Engineer: The site on this DUF7674 family protein from Gammaproteobacteria is largely helical, with acidic and small polar side chains beside aromatic and aliphatic ones. How does a nanobody cover the greasy parts while satisfying the polar groups it shields from water?

The target sequence is: MDSYSELLDYIVSLDSKYQEVWDSEENYHRNEDGDSTMCGVLSEFGQYLQDHQSLESLPYLEPLFQFIEAEADSQSDLGGSIRVCFLENLSHTEAGKKLEKYMGKRTFHYYNGGTFPWNT

The starting nanobody is: QWQLVESGGGLVQAGGSLRLSCTASGFGSIIRLMAWYRQTAGNEREWVAFILRSGRILYAKSVKGRFTISRDNAKNTVYLQMNSLKPEDTAVYYCATLALSPETGTRKLYWGQGTPVTVSS

Here is the predicted structure of the unmutated complex.
């Protein structure tokens, strides 16, 4: 996954309602040309999950966190953005606590502020 | 006018194999992702496998190691090779694709009509 646009494709395929959040005038992670970054997409998605009224009922949490675990230790823009813009932002939140049961070892390490790379 | 045409479903004994096909045509924009979902009566559609435009593949945990998604870009066709089938795999299988809506210019997931798969014990 090499672009924020492809990451957005993946997330919207899991949850089409996220498209409305992404397109909102309140989304400051999208610039005036409609462009963004991996970090921007993941920051907005993390906030979407935190604001979700029925977070634990979402049917895609398991495949989502399989993807997160697979990429969390990557030395890529995607991996860095997952650690800093998604997992760190979930730390110490009610949403983060509810999502802990889906976290693998690498995901949980970075969610708790662990240093890159995983091999500690 | 866009079309998603699924085929390959049917009845098979447990331990058997099936190969599903889905051909996309008539989309006015680039197909950004192709996927398979499945649905049992009384339940929501369940993700099975995705193949992204970059070629990255994702599988649901319940099918990983048994199912293989692939595509033929020249034919705009995605396949699902289903091996070691179990009675729990019984469902209607839906082809899905992500493309930009001509009405809004935003991402939309488009669905085929579904192909039934029955795995008998």
């Amino acid at each position: 996954m090499d672009s924020y646009s492809e990451l957005l494709d993946y997330i919207v395929s899991l949850d089409s309602k996220y498209q409305e959040v992404w397109d909102s005038e309140e989304n400051y992670h999208r610039n005036e040309d409609g462009d963004s970054t991996m970090c921007g997409v993941l920051s907005e998605f993390g906030q979407y999950l935190q604001d979700h009224q029925s977070l634990e009922s979402l049917p895609y949490l398991e495949p989502l966190f399989q993807f997160i675990e697979a990429e969390a230790d990557s030395q890529s823009d995607l991996g860095g953005s997952i650690r800093v813009c998604f997992l760190e932002n979930l730390s110490h939140t009610e949403a983060g606590k509810k999502l802990e049961k889906y976290m693998g070892k690498r995901t949980f390490h970075y969610y708790n502020g662990g240093t890159f790379p995983w091999n500690t | 006018q866009w079309q998603l045409v699924e085929s390959g479903g049917g009845l098979v004994q447990a331990g058997g194999s099936l190969r599903l096909s889905c051909t996309a045509s008539g989309f006015g924009s680039i197909i950004r992702l192709m996927a398979w979902y499945r649905q049992t009566a009384g339940n929501e559609r369940e993700w099975v496998a995705f193949i992204l435009r970059s070629g990255r593949i994702l599988y649901a945990k319940s099918v990983k190691g048994r199912f293989t998604i692939s595509r033929d870009n020249a034919k705009n066709t995605v396949y699902l090779q289903m091996n070691s089938l179990k009675p729990e795999d019984t469902a209607v299988y839906y082809c899905a694709t992500l493309a930009l809506s001509p009405e809004t210019g935003t991402r939309k997931l488009y669905w085929g009509q579904g192909t039934p798969v029955t795995v008998s014990s």

Analyst: The structures here are modelled, so every effect on binding is a prediction rather than a measurement. Each design is compared with the template, the best design so far.

Engineer: What does Arg32→Tyr do in the binder's CDR1?

Analyst: Computed binding goes down sharply. Arg32 forms a salt bridge with target Asp9 and a hydrogen bond with target Ser5, whereas the tyrosine design cannot be placed reliably. A neutral ring probably cannot replace the charge pairing.

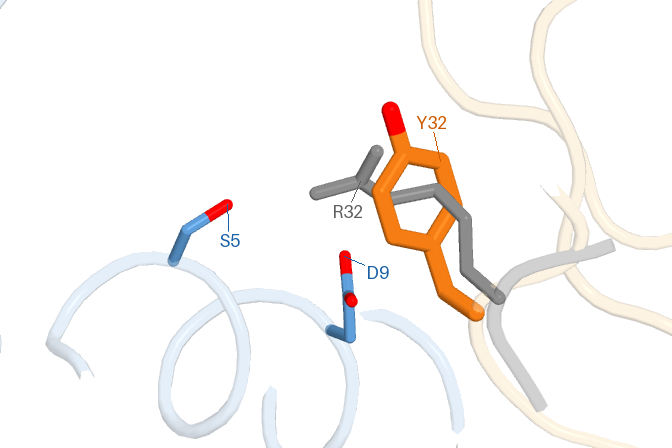
Arg32→Tyr is overlaid on the template's pose near target Ser5 and Asp9, with the old side chain gray, the new one orange and target residues blue. Throughout, dashed lines are the polar contacts of just the one model drawn; the discussion ignores those that don't recur across predictions.

Engineer: And Leu58→Ile, in CDR2?

Analyst: Computed binding is essentially unchanged, so the template keeps leucine. Both isomers rest against target Tyr10 and Phe67, suggesting that this aromatic patch accepts either branching pattern.

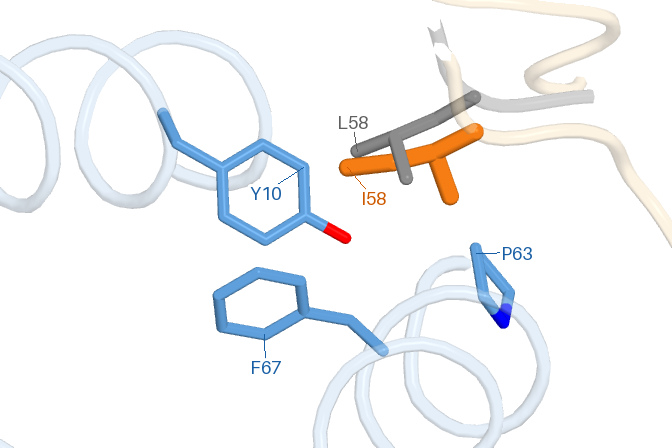
Leu58→Ile is shown with target Tyr10, Pro63 and Phe67.

Engineer: What about Arg107→Glu, in CDR3?

Analyst: It is a far poorer predicted binder. Arg107 pairs with target Asp9, hydrogen bonds to target Ser5 and, through its own backbone, to target Gln19, and lies along target Leu8 and Val12. The glutamate design has no dependable pose, plausibly because it brings a negative charge toward Asp9.

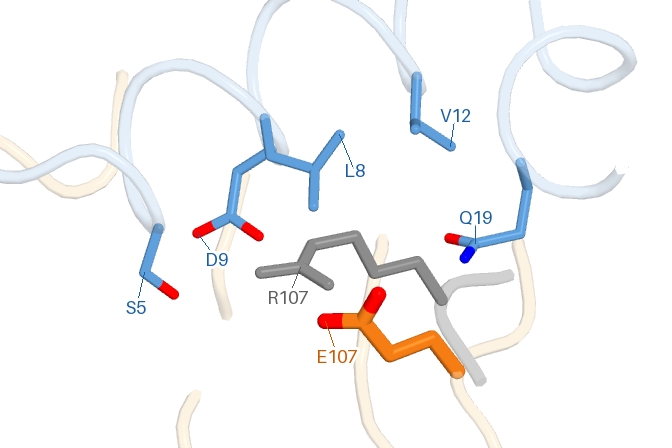
Arg107→Glu is overlaid on the template's pose beside target Ser5, Asp9 and Gln19.

Engineer: How does Arg53→His + Arg56→Met + Arg107→Lys fare, across CDR2 and CDR3?

Analyst: Computed binding goes down a long way. In the template, Arg53 only grazes target Glu6, Arg56 pairs with target Glu71, and Arg107 with target Asp9. Lysine keeps the charge but lacks arginine's broad array of hydrogen bond donors. That may matter, but with combined mutations and no reliable pose, none can be singled out.

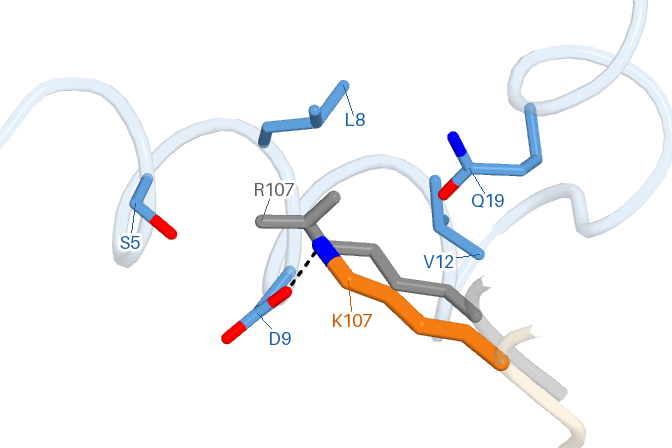
Arg107→Lys is shown with target Ser5, Leu8, Asp9, Val12 and Gln19.

Engineer: What happens with Leu98→Lys, in CDR3?

Analyst: This is a much poorer predicted binder. Leu98 sits against target Asp9, and the lysine design finds no convincing placement. A nearby acid does not guarantee a salt bridge, and partly burying a charge may cost more than it returns.

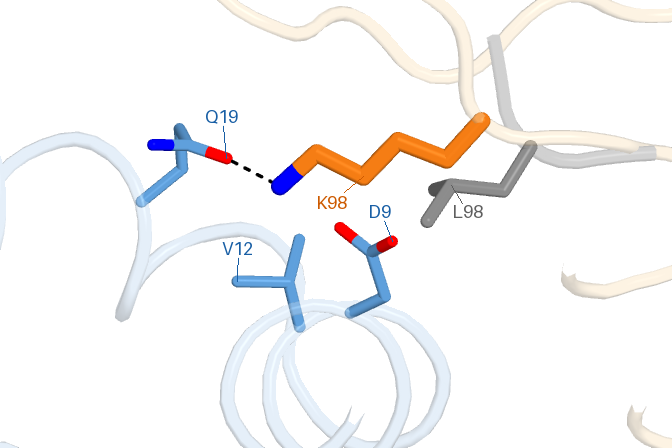
Leu98→Lys appears beside target Asp9, Val12 and Gln19.

Engineer: And Arg53→Glu + Arg56→Tyr + Lys108→Thr, again across CDR2 and CDR3?

Analyst: Computed binding goes up, and this becomes the template. Tyr56 trades the salt bridge with target Glu71 for a hydrogen bond, and also lies against target Met1 and Phe67. Glu53 has no persistent target contact, nor does either residue at binder position 108. Elsewhere, binder Lys61 gains a backbone hydrogen bond to target Gln66, and binder Leu98 reaches target Ser13. Binder Phe50 leaves target Ser13 and Leu14, and binder Ser54 loses its backbone hydrogen bond to target Glu6. Tyrosine's ring and hydroxyl seem suited to its mixed patch, but the gain belongs to the mutations as a set.

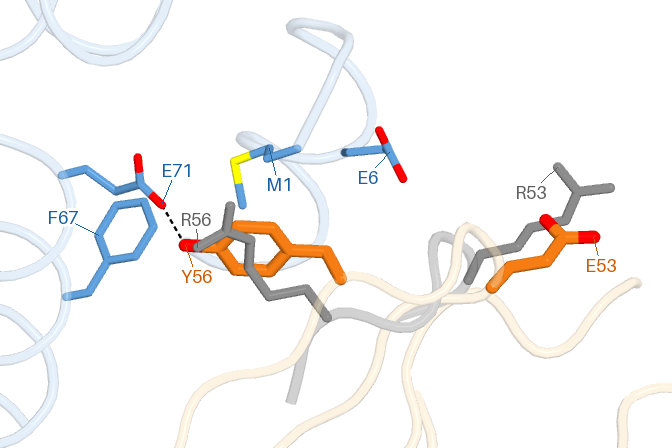
Arg56→Tyr + Arg53→Glu is shown with target Met1, Glu6, Phe67 and Glu71.

Engineer: What does Ser29→Leu do in CDR1?

Analyst: It makes a better predicted binder and is carried forward. Neither side chain touches the target consistently. Binder Leu33 gains contact with target Tyr10 and binder Leu52 with target Met1, while binder Ser54 recovers its backbone hydrogen bond and binder Thr106 leaves target Gln19. The effect may be indirect, through how the loops settle.

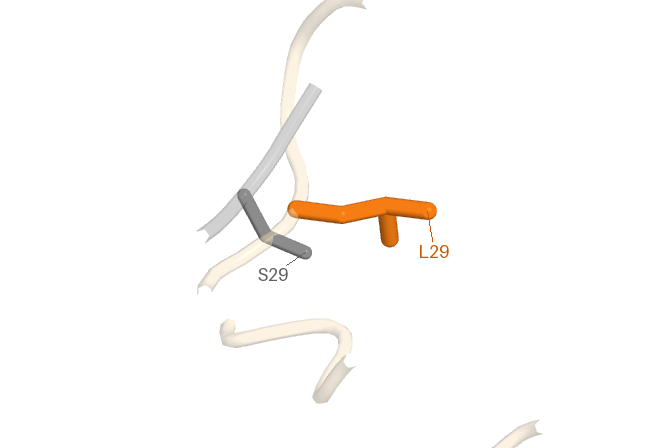
Ser29→Leu is shown with no target residue close enough to draw.

Engineer: And Leu100→Met, in CDR3?

Analyst: Computed binding goes down steeply. Neither residue holds a contact with the target. Binder Leu98 loses touch with target Ser13, while binder Tyr37 gains a hydrogen bond to that serine's backbone. These small changes do not explain so large a drop.

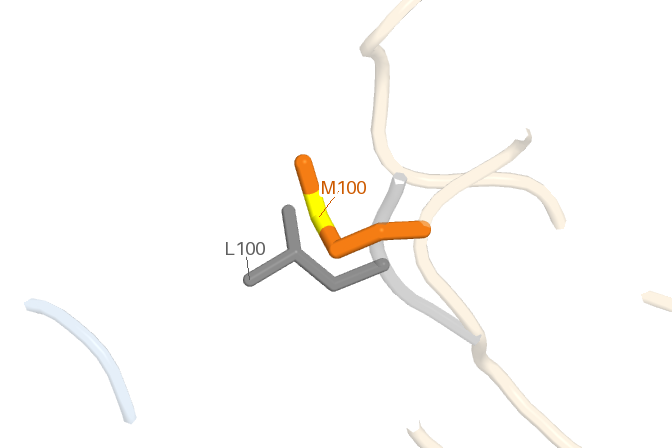
Leu100→Met is shown with no target residue within drawing range.

Engineer: How about Leu33→Arg, in CDR1?

Analyst: That is a far poorer predicted binder. Leu33 nestles against target Tyr10 and Ser13, and with arginine the complex has no trustworthy arrangement. A long, charged side chain probably fits badly where a compact hydrocarbon meets the aromatic ring.

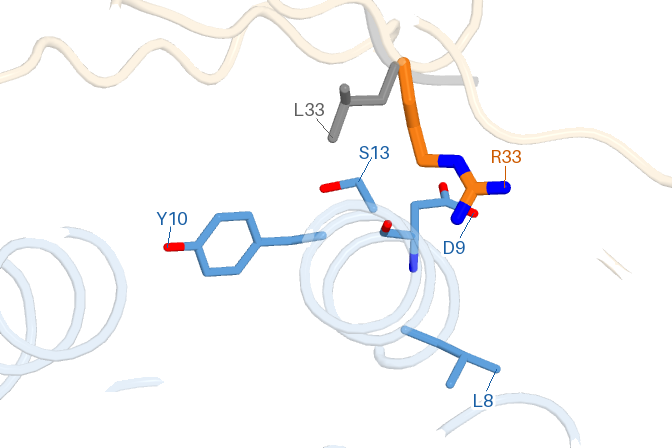
Leu33→Arg is overlaid on the template's pose near target Asp9, Tyr10 and Ser13.

Engineer: What comes of Ile57→Lys, in CDR2?

Analyst: Computed binding goes up, and Lys57 joins the template. Neither residue engages the target steadily, so contacts do not explain the gain. Lysine might suit an exposed position facing an acidic protein, but that is conjecture.

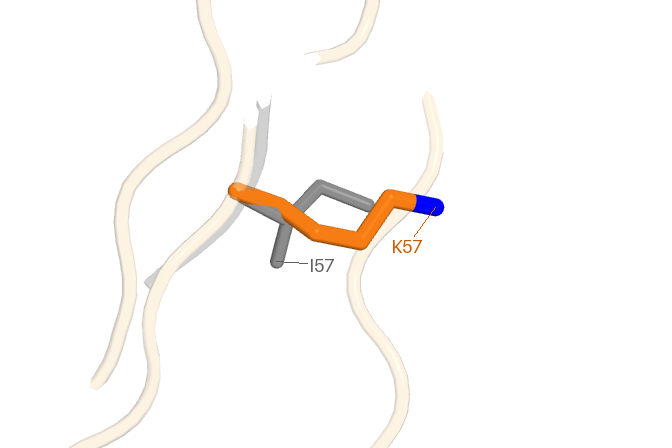
Ile57→Lys is shown without target residues, none being near enough.

Engineer: What about Arg107→Gln?

Analyst: Computed binding goes down heavily. The binder shifts, and Gln107 hydrogen bonds to the backbone of target Ser13 and touches target Leu14, giving up arginine's network around target Ser5 and Asp9. Binder Arg32 loses those partners too. New contacts, such as binder Leu52 with target Tyr10, do not compensate, which suggests that Arg107 helps position the whole binder.

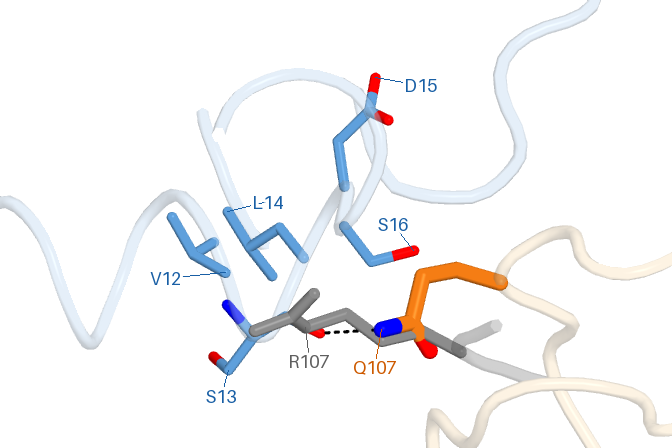
Arg107→Gln is shown with the template overlaid on the new pose, near target Ser13, Leu14 and Asp15.

Engineer: And Arg32→Tyr on the current template?

Analyst: It is again a much poorer predicted binder. Here Tyr32 leans against target Asp9, but without the salt bridge or the hydrogen bond to target Ser5. Binder Arg107 also loses a hydrogen bond to Ser5 and its contact with target Leu8, and binder Lys61 loses its hydrogen bond to target Gln66. Merely covering the aspartate appears insufficient.

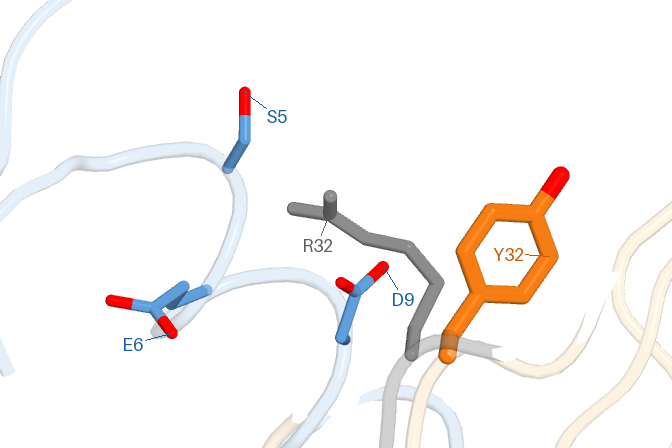
Arg32→Tyr is shown with target Ser5, Glu6 and Asp9.

Engineer: How does Leu98→Tyr fare?

Analyst: Computed binding goes down greatly. Leu98 now fits against target Asp9, Val12 and Ser13, and the tyrosine design cannot be positioned with confidence. The ring may be too bulky for that space against the helix.

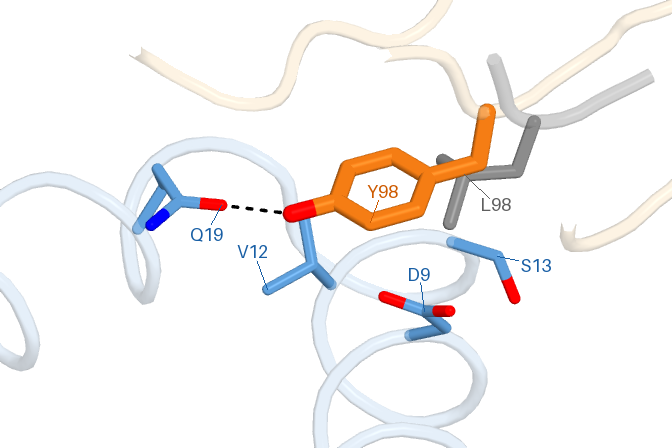
Leu98→Tyr appears with target Asp9, Val12, Ser13 and Gln19.

Engineer: What does Leu33→Asn + Phe50→Ile + Arg107→Lys do, with a mutation in each CDR?

Analyst: The result is a far poorer predicted binder. Asn33 trades leucine's contacts with target Tyr10 and Ser13 for a hydrogen bond to target Asp9, while Ile50 still touches Tyr10. Lys107 keeps the salt bridge to Asp9 but lacks the hydrogen bonds to target Ser5 and Gln19. The binder moves, its framework Tyr37 and Trp47 hydrogen bond to target Ser13, and its Arg32 loses Ser5 and Asp9. Charge alone may not suffice at position 107, though lysine's effect is not isolated.

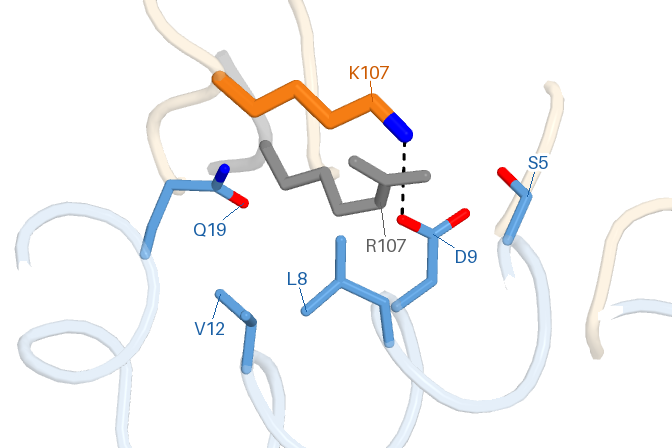
Arg107→Lys is shown among target Ser5, Leu8, Asp9, Val12 and Gln19.

Engineer: And Leu98→His?

Analyst: Computed binding goes down by a wide margin. No reliable pose emerges to show what replaces leucine's contacts with target Asp9, Val12 and Ser13. Histidine, tyrosine and lysine all add polarity and change the shape, so this position probably prefers a compact nonpolar side chain.

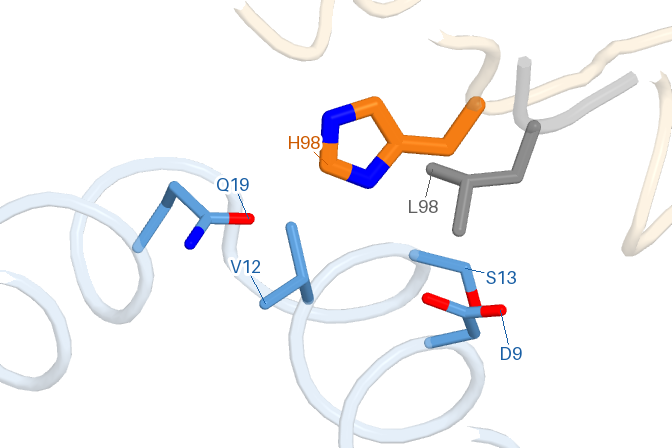
Leu98→His is shown beside target Asp9, Val12, Ser13 and Gln19.

Engineer: What happens with Arg107→His?

Analyst: It is a much poorer predicted binder, with no settled placement. Histidine is shorter and mostly neutral, so it is unlikely to reproduce arginine's pairing with target Asp9 and hydrogen bonds to target Ser5.

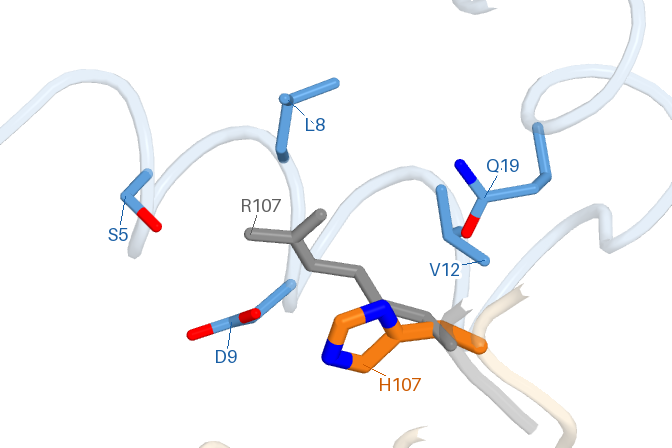
Arg107→His is overlaid on the template's pose near target Ser5, Asp9 and Gln19.

Engineer: How about Leu52→Asn, in CDR2?

Analyst: Computed binding goes down sharply. Leu52 lies against target Met1 and Glu6, and asparagine replaces that packing with a hydrogen bond to Glu6. Binder Ser54 loses its backbone hydrogen bond to the same glutamate, and the negative charge of binder Glu53 now sits close to it. Lost packing and repulsion probably outweigh the new bond.

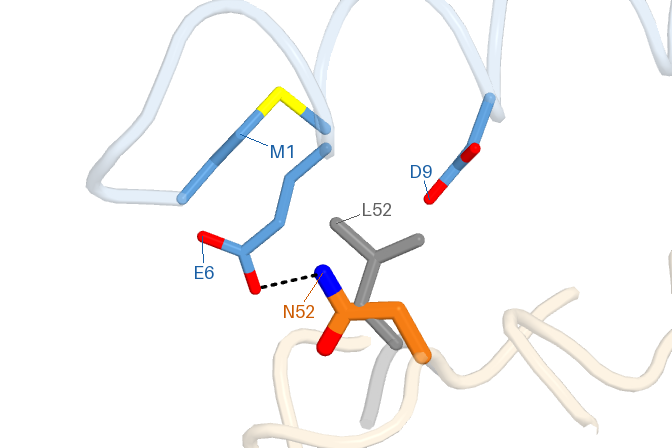
Leu52→Asn is shown with target Met1, Glu6 and Asp9.

Engineer: Which design comes out best overall?

Analyst: The one carrying Ser29→Leu + Arg53→Glu + Arg56→Tyr + Ile57→Lys + Lys108→Thr. It is a far better predicted binder than the start, and its interface is modelled with confidence.

Its sequence is: QWQLVESGGGLVQAGGSLRLSCTASGFGLIIRLMAWYRQTAGNEREWVAFILESGYKLYAKSVKGRFTISRDNAKNTVYLQMNSLKPEDTAVYYCATLALSPETGTRTLYWGQGTPVTVSS

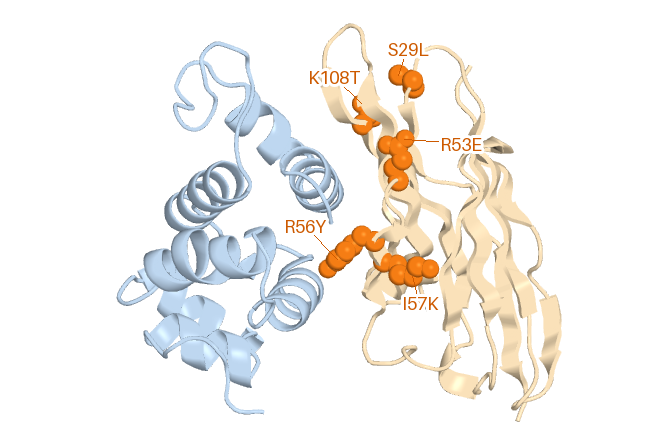
The whole final complex shows the target in pale blue, the binder in pale orange and the side chains that differ from the start as orange spheres.

Engineer: So what does this target want from a binder?

Analyst: The predictions favor arginines at binder positions 32 and 107, each pairing with target Asp9 and hydrogen bonding to target Ser5. Around them they favor compact nonpolar side chains: binder Leu33 at target Tyr10 and Ser13, binder Leu98 at target Asp9, Val12 and Ser13, and binder Leu52 at target Met1 and Glu6, where binder Ser54 adds hydrogen bonds. Binder position 58 accepts leucine or isoleucine against target Phe67. Binder Tyr56 spans target Met1, Phe67 and Glu71, though its support comes from a combined change. Away from direct contact, the predictions favor Leu29, Lys57 and keeping Leu100 in the binder. They argue against replacing either arginine, and against swapping the leucines at 33, 52 and 98 for polar or charged residues, even when a target acid lies close by.